# Mutating an antibody against a bacterial helix-turn-helix protein

Target helix-turn-helix protein (residues unprefixed): MGYFEKIYRSDLSHRARAVYMYLKDRADSSGSCWPGINTIAVELGLSRSTVKRALAELCREELIAKLPRQRSNGGCTSNLYRLL

Starting Fv (heavy chain H:, light chain L:, each numbered sequentially): VH: QVQLQQSDAELVKPGASVKISCKASGYDFTLRSMHWVKQKPEQGLEWIGYIRLYYDEIKYNEKFKGKATLTADKSSSTAYMQLNSLTSEDSAVYFCKMSKHGYWGQGTTLTVSS VL: DIVMTQSQKFMSTSLGNRVSVTCKASQNIRLRLAWFQQKPGQSPKTLIYSADLRYSGVPDRFTGSGSGTDFTLTINNVQSEDLAEYFCQQSKNEPYTFGGGTKLEIK

Predicted structure:
């Protein structure tokens, strides 16, 4: 199976595919990454709302999971994204 | 090595309630949806709904609202479906299924007899 | 609700033959279709998802095709263990409805 075969042959929106590829490119060996919404938007040339909708689509399709990420002092930052 | 182990067959009287369990292993229980499906002989398969704990998401087929209640216990990795006000029309085999396209449990046969 | 129709309830074939099971959706579901196999006395098993992607452990003699409203599951080189009922299911819109099933007999 090709590296991106599950999304190339899917019914995902164009932008959901782009965001998935971005997240997979950034993921560590556990399949996790932490880019902020603004960073994704800037690097892909998409609006924040488009990135949010793409992430929601990927979660609904169970291609990623969006997890809260906490700092050592208990504060929240960007979400953790895990490839499924 | 994904496994979904369902509770044993039930024989119950009309009007009673039953709670069917589905214990999951081999994957992250809270991050995947757990779907429930009804199978009656000669009538085929019906999708009941799903629960996905991490997102506090529960969805029902409108046909089963009020009949079925989906819950789950994170600590035991177990999903539950409660069926209320049982009638003979509820006699069926009920399956749990991981995600839209995942592994199926072995099924739980429910017999409602007067 | 999206109605899924499997027009053939029964099909017969011989070992080694090629057989096609069809499924038609009442509206455009794009690629949001899965195929399941249920052997007698067993729970269903996922064969195909997203119309043509084989699930883990499924032999390549099972192939899916189609998009939109017309979908086909093709079984090449039919084996005796393929005696089963085959169901399609759409996942485009809730409720995620199933086809009525096609029982495959092997003579």
């Amino acid at each position: 199976m090709g590296y991106f075969e599950k999304i190339y042959r899917s019914d995902l929106s164009h932008r959901a595919r782009a965001v998935y590829m971005y997240l997979k490119d950034r993921a560590d060996s556990s399949g996790s990454c932490w880019p902020g919404i603004n960073t994704i938007a800037v690097e892909l040339g998409l609006s924040r709302s488009t990135v949010k909708r793409a992430l929601a689509e990927l979660c609904r399709e169970e291609l990623i999971a969006k997890l809260p990420r906490q700092r050592s002092n208990g504060g929240c930052t960007s979400n953790l994204y895990r490839l499924l | 090595q994904v496994q979904l182990q369902q509770s044993d067959a039930e024989l119950v009287k009309p009007g009673a309630s039953v709670k069917i369990s589905c214990k999951a292993s081999g994957y992250d229980f809270t991050l995947r949806s757990m779907h429930w499906v009804k199978q009656k002989p000669e009538q085929g398969l019906e999708w009941i709904g799903y629960i996905r704990l991490y997102y506090d998401e529960i969805k029902y087929n409108e046909k089963f609202k009020g009949k079925a209640t989906l819950t789950a216990d994170k600590s035991s990795s177990t999903a539950y479906m409660q069926l209320n006000s049982l009638t003979s029309e509820d006699s069926a085999v009920y399956f749990c299924k991981m995600s839209k396209h995942g592994y199926w449990g072995q099924g739980t046969t429910l017999t409602v007899s007067s | 609700d999206i109605v899924m129709t499997q027009s053939q309830k029964f099909m017969s074939t011989s070992l080694g033959n090629r057989v096609s099971v069809t499924c038609k959706a009442s509206q455009n579901i794009r690629l949001r279709l899965a195929w399941f196999q249920q052997k007698p006395g067993q729970s269903p098993k996922t064969l195909i998802y997203s119309a043509d992607l084989r699930y883990s452990g499924v032999p390549d003699r099972f192939t899916g095709s189609g998009s939109g409203t017309d979908f086909t599951l093709t079984i090449n080189n039919v084996q005796s263990e393929d005696l089963a009922e085959y169901f399609c299911q759409q996942s485009k819109n809730e409720p995620y409805t199933f086809g009525g099933g096609t029982k495959l007999e092997i003579k």

All structures and binding outcomes here are model predictions, not assay measurements.

## Trial 1: L:L31G and L:R32F

Problem: What do glycine and phenylalanine do in CDR-L1?

Solution: Predicted affinity decreases relative to the starting design, our first incumbent. L:L31 only grazes target R9, S10 and D11, but L:R32 forms salt bridges with D11 and E61. The mutant cannot be placed reliably. Lost charge pairing is a plausible cause, though neither mutation is isolated.

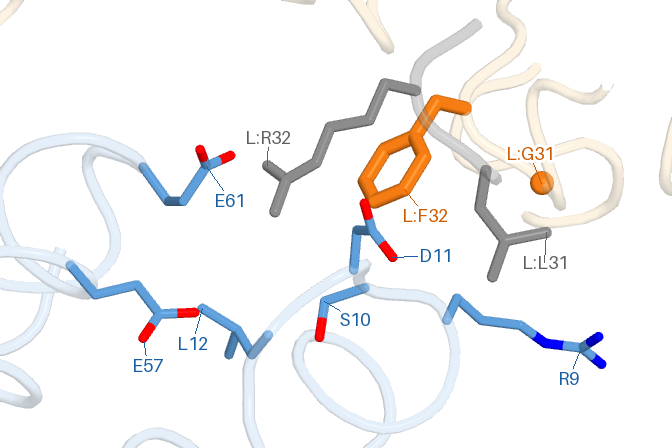
L:L31G and L:R32F appear with target R9, S10, D11 and E61, with old side chains gray, new ones orange and target residues blue. Throughout, dashed lines are the polar contacts of just the one model drawn; only those that persist from model to model count as bonds in the text.

## Trial 2: L:R32H

Problem: Can histidine replace this arginine?

Solution: The mutation is predicted to be damaging, and the pose becomes uncertain. Shorter and mostly neutral, histidine probably cannot bridge D11 and E61.

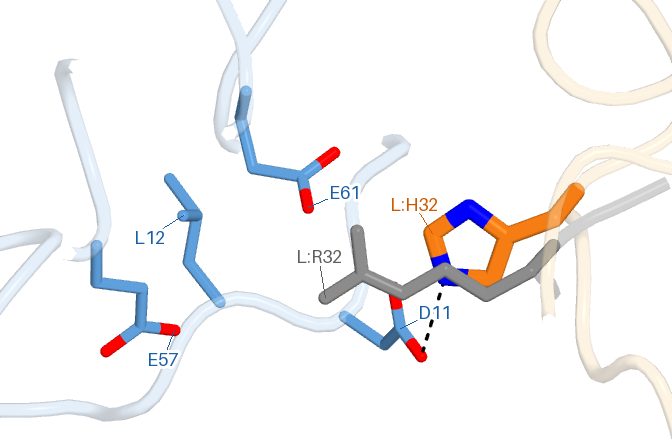
L:R32H is shown with target D11 and E61.

## Trial 3: H:Y54F

Problem: What follows from removing this CDR-H2 hydroxyl?

Solution: Predicted affinity decreases. H:Y54 hydrogen-bonds to the K66 backbone and lies against K66, L67 and P68. Phenylalanine keeps the ring without its polar anchor, which may explain why no dependable pose emerges.

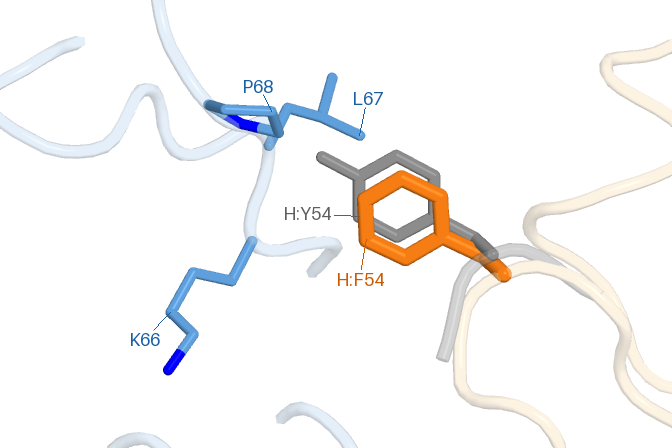
H:Y54F is shown with target K66, L67 and P68.

## Trial 4: H:Y54L

Problem: How does leucine fare at the same position?

Solution: H:Y54L is predicted to be advantageous and joins the incumbent. Leucine trades tyrosine's contacts for packing against A65, while H:L31 gains contact with L84. The hydrogen bond is therefore dispensable; perhaps a smaller, branched side chain fits this strand better than an unanchored ring.

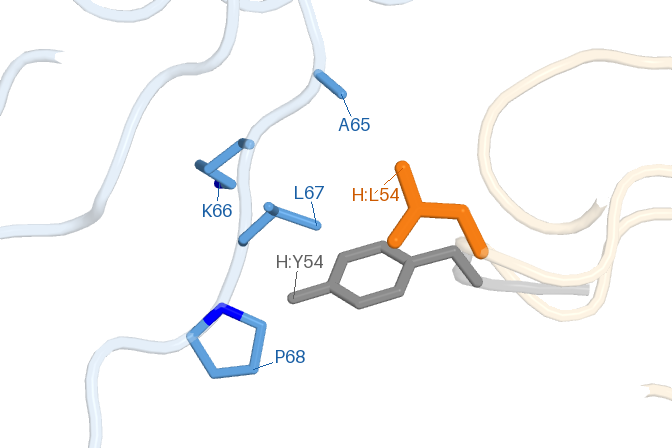
H:Y54L is shown with target A65, K66, L67 and P68.

## Trial 5: H:S33H and L:R32Y

Problem: What if CDR-H1 and CDR-L1 each gain a ring?

Solution: Predicted affinity decreases sharply. H:S33 hydrogen-bonds to E62 through backbone and side chain, while L:R32 holds its two salt bridges and now also bonds to the D11 backbone. Disturbing both anchors may explain the mutant's uncertain placement.

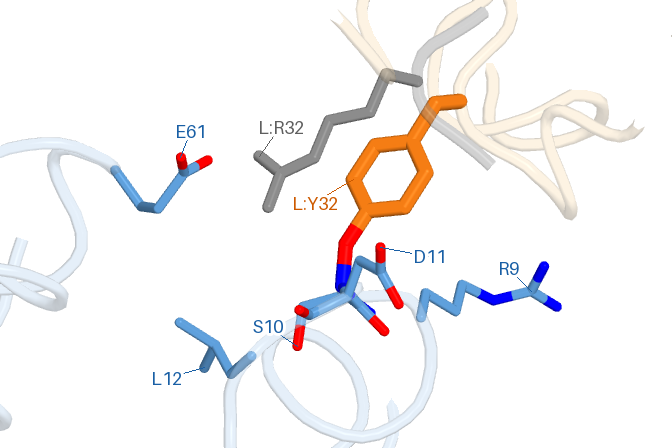
L:R32Y is shown with target D11 and E61.

## Trial 6: H:Y55R and L:R32Y

Problem: What if CDR-H2 gains an arginine as CDR-L1 loses one?

Solution: The pair is predicted to be severely damaging, leaving no trustworthy pose. H:Y55 rests against C59, a contact that may suit a ring better than a charge, and L:Y32 lacks the charge for salt bridges. Either could contribute.

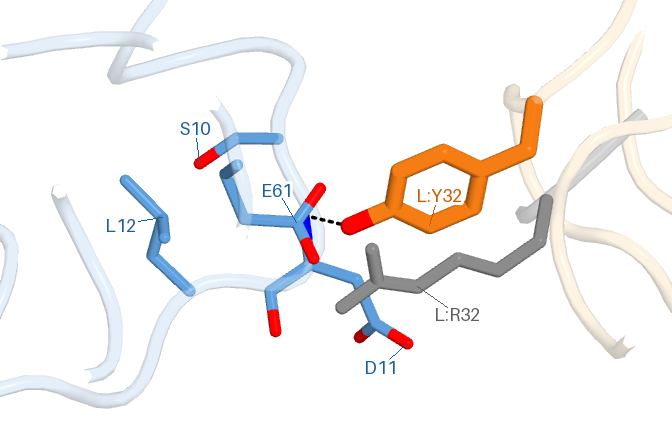
L:R32Y is drawn beside target S10, D11 and E61.

## Trial 7: L:R30Y

Problem: Can tyrosine replace the other CDR-L1 arginine?

Solution: Predicted affinity decreases. Tyrosine preserves packing against D11 but loses the salt bridge, and L:R32 loses its bond to the D11 backbone. Charge appears to matter beyond simple contact.

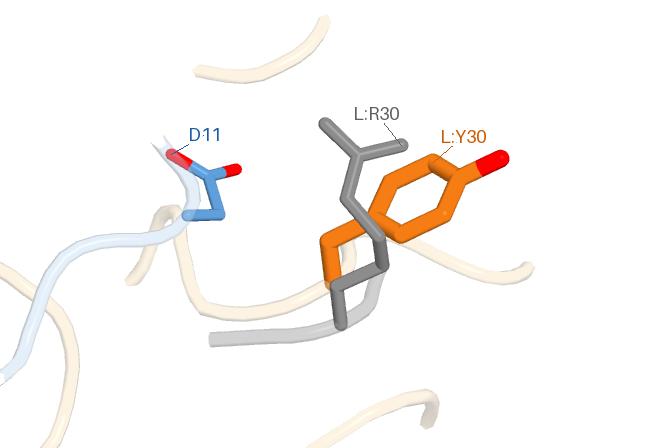
L:R30Y is shown with target D11.

## Trial 8: H:S99K

Problem: What does lysine do in CDR-H3?

Solution: It is predicted to be tolerated, with essentially no change, and the incumbent stays. Serine hydrogen-bonds to E62, whereas lysine only brushes it. That bond seems expendable, and a nearby positive charge does not guarantee a salt bridge.

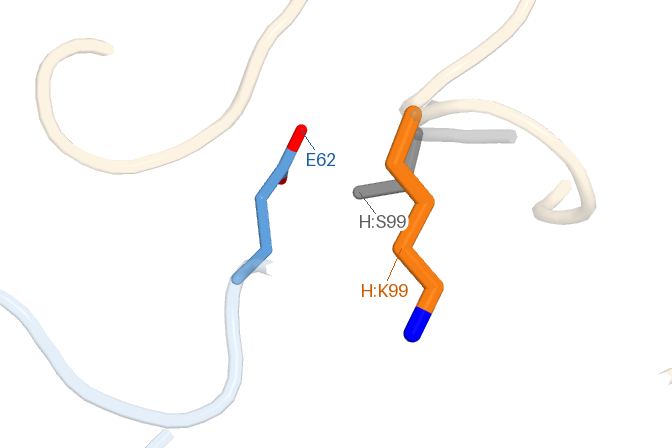
H:S99K is shown with target E62.

## Trial 9: H:R32K and L:Y49F

Problem: How do two conservative mutations, in CDR-H1 and the light framework, combine?

Solution: Predicted affinity decreases greatly, and the pose is unresolved. H:R32 only skims E62 and L84, and L:Y49 has no consistent target contact, so the contacts do not explain the loss.

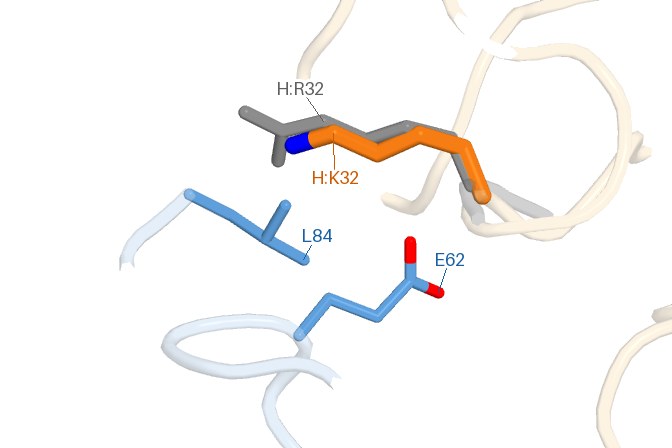
H:R32K is shown with target E62 and L84.

## Trial 10: H:R52E

Problem: What does charge reversal do in CDR-H2?

Solution: It is predicted to be highly damaging. Arginine hydrogen-bonds to the C59 backbone and lies against E62. Glutamate offers less packing surface and may repel E62; the mutant has no reliable placement.

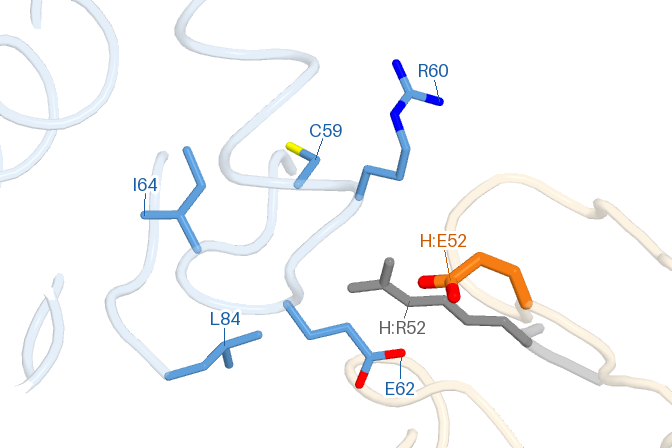
H:R52E is shown with target C59, R60 and E62.

## Trial 11: L:R32Y

Problem: How does this tyrosine fare alone?

Solution: Predicted affinity decreases and the pose is uncertain, probably because tyrosine cannot form the salt bridges to D11 and E61. The loss is smaller than in trials 5 and 6, suggesting that H:S33H and H:Y55R each add a cost there.

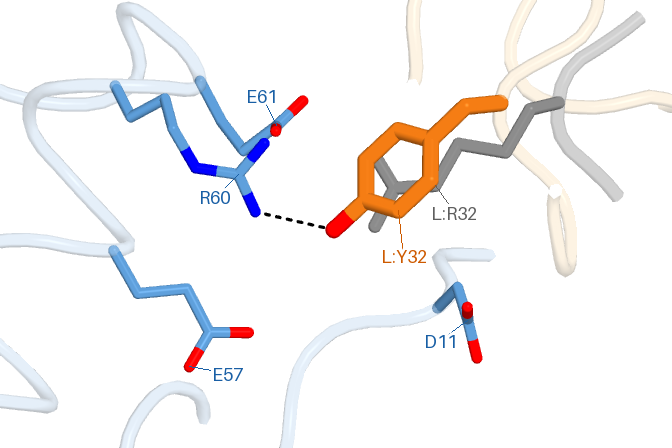
L:R32Y is drawn with target D11, E57, R60 and E61.

## Trial 12: L:D52S

Problem: What happens when CDR-L2 trades an acid for serine?

Solution: Predicted affinity increases greatly, and L:D52S enters the incumbent. The aspartate, paired with R9 in the starting design, by now only grazes it, as does serine. Elsewhere, L:L31 gains packing against S10 and D11, and L:L53 against M1, while L:R32 loses its bond to the D11 backbone. The light chain may settle more snugly, but the mutated residue's own contacts do not explain the gain.

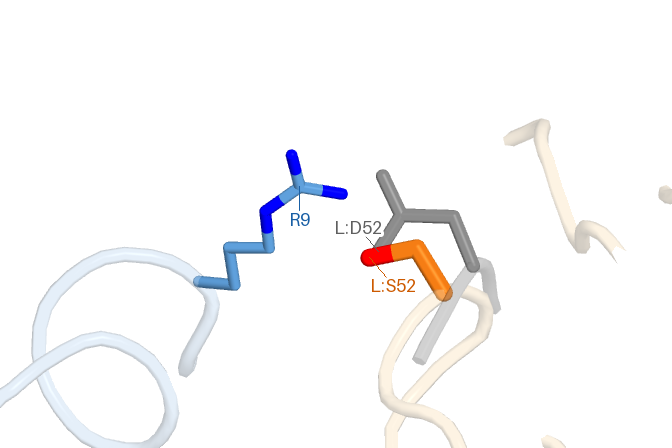
L:D52S is shown with target R9.

## Trial 13: H:Y55D and L:R30D

Problem: What do aspartates do in CDR-H2 and CDR-L1?

Solution: Together they are predicted to be very damaging, with no credible pose. H:Y55 has only marginal contact with C59, A65 and K66, whereas L:R30 forms a salt bridge with D11. Repulsion between L:D30 and D11 is plausible, though not tested separately.

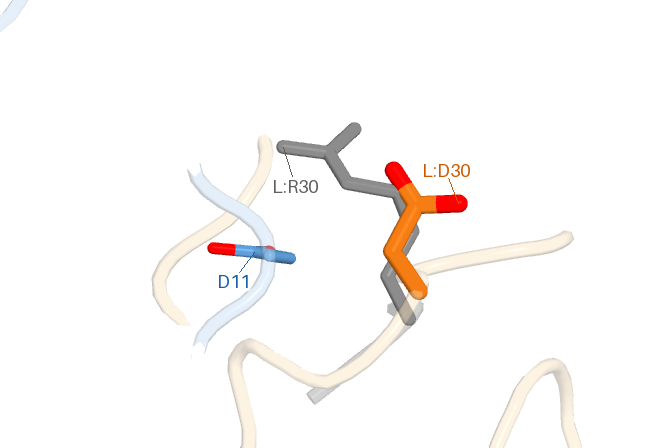
L:R30D is shown with target D11.

## Trial 14: H:R52W and H:L54Y

Problem: How does CDR-H2 respond to tryptophan plus its original tyrosine?

Solution: The pair is predicted to be advantageous, and both mutations join the incumbent. H:W52 gives up arginine's bond to C59 and packs against R60 and E62. H:Y54 exchanges leucine's A65 contact for the K66 backbone bond.

Nearby, salt bridges form from H:R32 to E62 and from H:E57 to R60, H:Y55 meets R60, and H:S99 releases E62. The broad indole may suit the aliphatic stems of R60 and E62, but neither mutation can claim the gain alone.

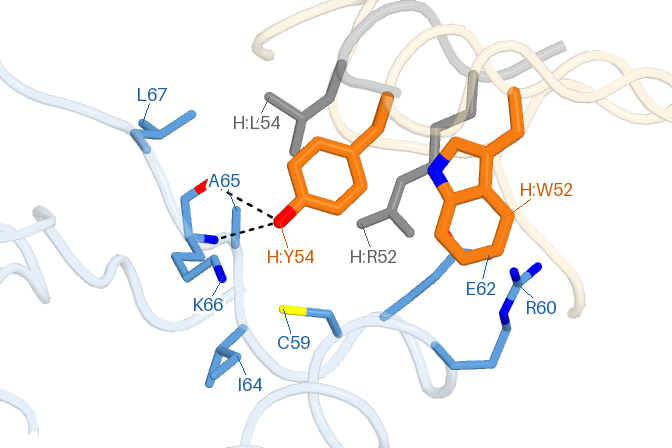
H:R52W and H:L54Y are shown with target C59, R60, E62, A65 and K66.

## Trial 15: L:R30F and L:L31A

Problem: Can CDR-L1 take phenylalanine and alanine side by side?

Solution: Predicted affinity decreases steeply. Phenylalanine loses arginine's salt bridge and all persistent target contact. Alanine gives up leucine's packing against S10 and merely brushes D11. H:S99 regains its E62 bond, apparently too little to compensate.

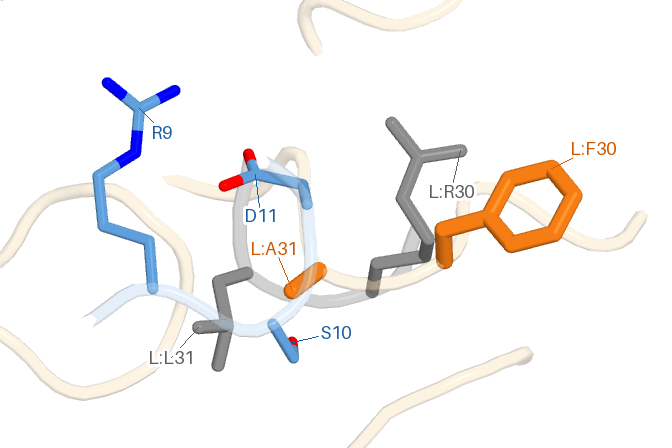
L:R30F and L:L31A are shown with target R9, S10 and D11.

## Trial 16: H:W52Q

Problem: Can glutamine replace the CDR-H2 tryptophan?

Solution: The mutation is predicted to be strongly damaging. Packing against R60 and E62 shrinks to a faint E62 contact, and H:R32 loses its salt bridge, although H:Y55 meets C59 and H:S99 bonds to E62. Together with the glutamate result, this suggests the position needs a large side chain.

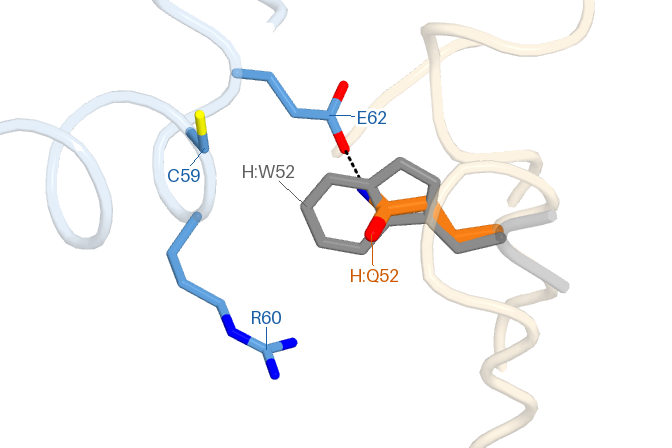
H:W52Q is shown with target C59, R60 and E62.

## Trial 17: H:R32K and L:R32Q

Problem: What if both chains give up arginine 32?

Solution: A large decrease in affinity is predicted. H:K32 scarcely reaches E62 and L84, where arginine forms a salt bridge and packs, respectively, and H:S33 loses its backbone bond to E62. L:Q32 touches and hydrogen-bonds to D11 but forfeits both salt bridges. Either weakened site could be responsible.

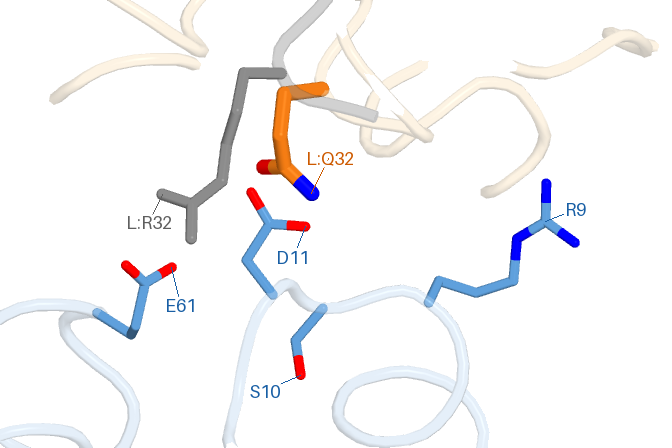
L:R32Q is shown with target D11 and E61.

## Trial 18: L:R30K and L:R32Y

Problem: Can lysine and tyrosine replace both CDR-L1 arginines?

Solution: Predicted affinity decreases substantially. Both residues still lie against D11, but the salt bridges to D11 and E61 vanish, even though lysine is positive. New hydrogen bonds from H:S99 to E62 and from the L:L31 backbone to D11 seem insufficient replacements.

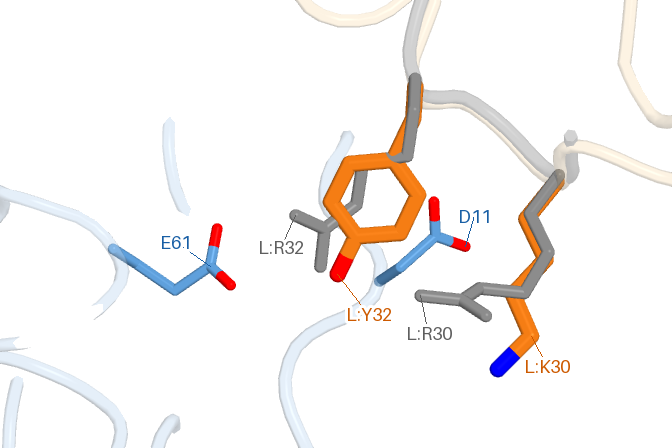
L:R30K and L:R32Y are shown with target D11 and E61.

## The resulting design

The best design is the incumbent from trial 14: VH: QVQLQQSDAELVKPGASVKISCKASGYDFTLRSMHWVKQKPEQGLEWIGYIWLYYDEIKYNEKFKGKATLTADKSSSTAYMQLNSLTSEDSAVYFCKMSKHGYWGQGTTLTVSS VL: DIVMTQSQKFMSTSLGNRVSVTCKASQNIRLRLAWFQQKPGQSPKTLIYSASLRYSGVPDRFTGSGSGTDFTLTINNVQSEDLAEYFCQQSKNEPYTFGGGTKLEIK

It differs from the start by H:R52W and L:D52S, since H:Y54 is restored. Its predicted affinity is much higher, and its interface is modelled with confidence.

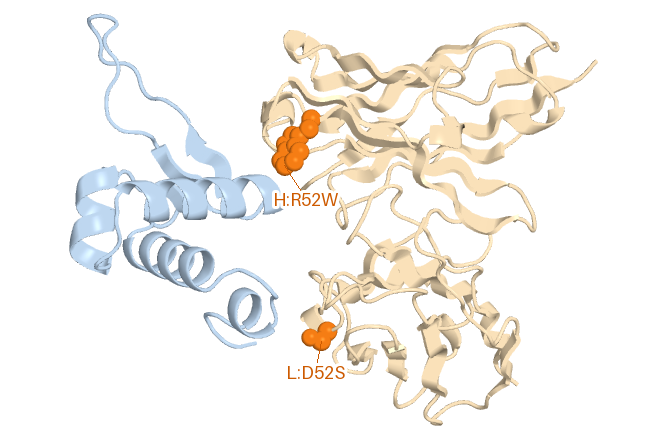
The whole final complex shows the target in pale blue, the binder in pale orange and side chains differing from the start as orange spheres.

## What this target wants

The predictions favor arginines at L:30 and L:32, both pairing with target D11 and the latter also with E61. Around E62, they favor keeping H:R32 for its salt bridge and H:S33 for its hydrogen bonds, while the H:S99 bond appears optional. H:52 suits a large side chain, with tryptophan covering R60 and E62, and H:Y55 and H:E57 also engaging R60.

Along the A65–L67 strand, H:L31 supplies hydrophobic packing, and H:54 accepts leucine or hydrogen-bonding tyrosine, depending on context. Serine is favored over aspartate at L:52, with L:L31 against S10 and L:L53 against E5, K6 and R9.

The predictions argue against replacing the CDR-L1 arginines with aromatic residues, placing glutamate or glutamine at H:52, or using phenylalanine at H:54. Even lysine for arginine deserves caution, although it is tried only alongside other mutations.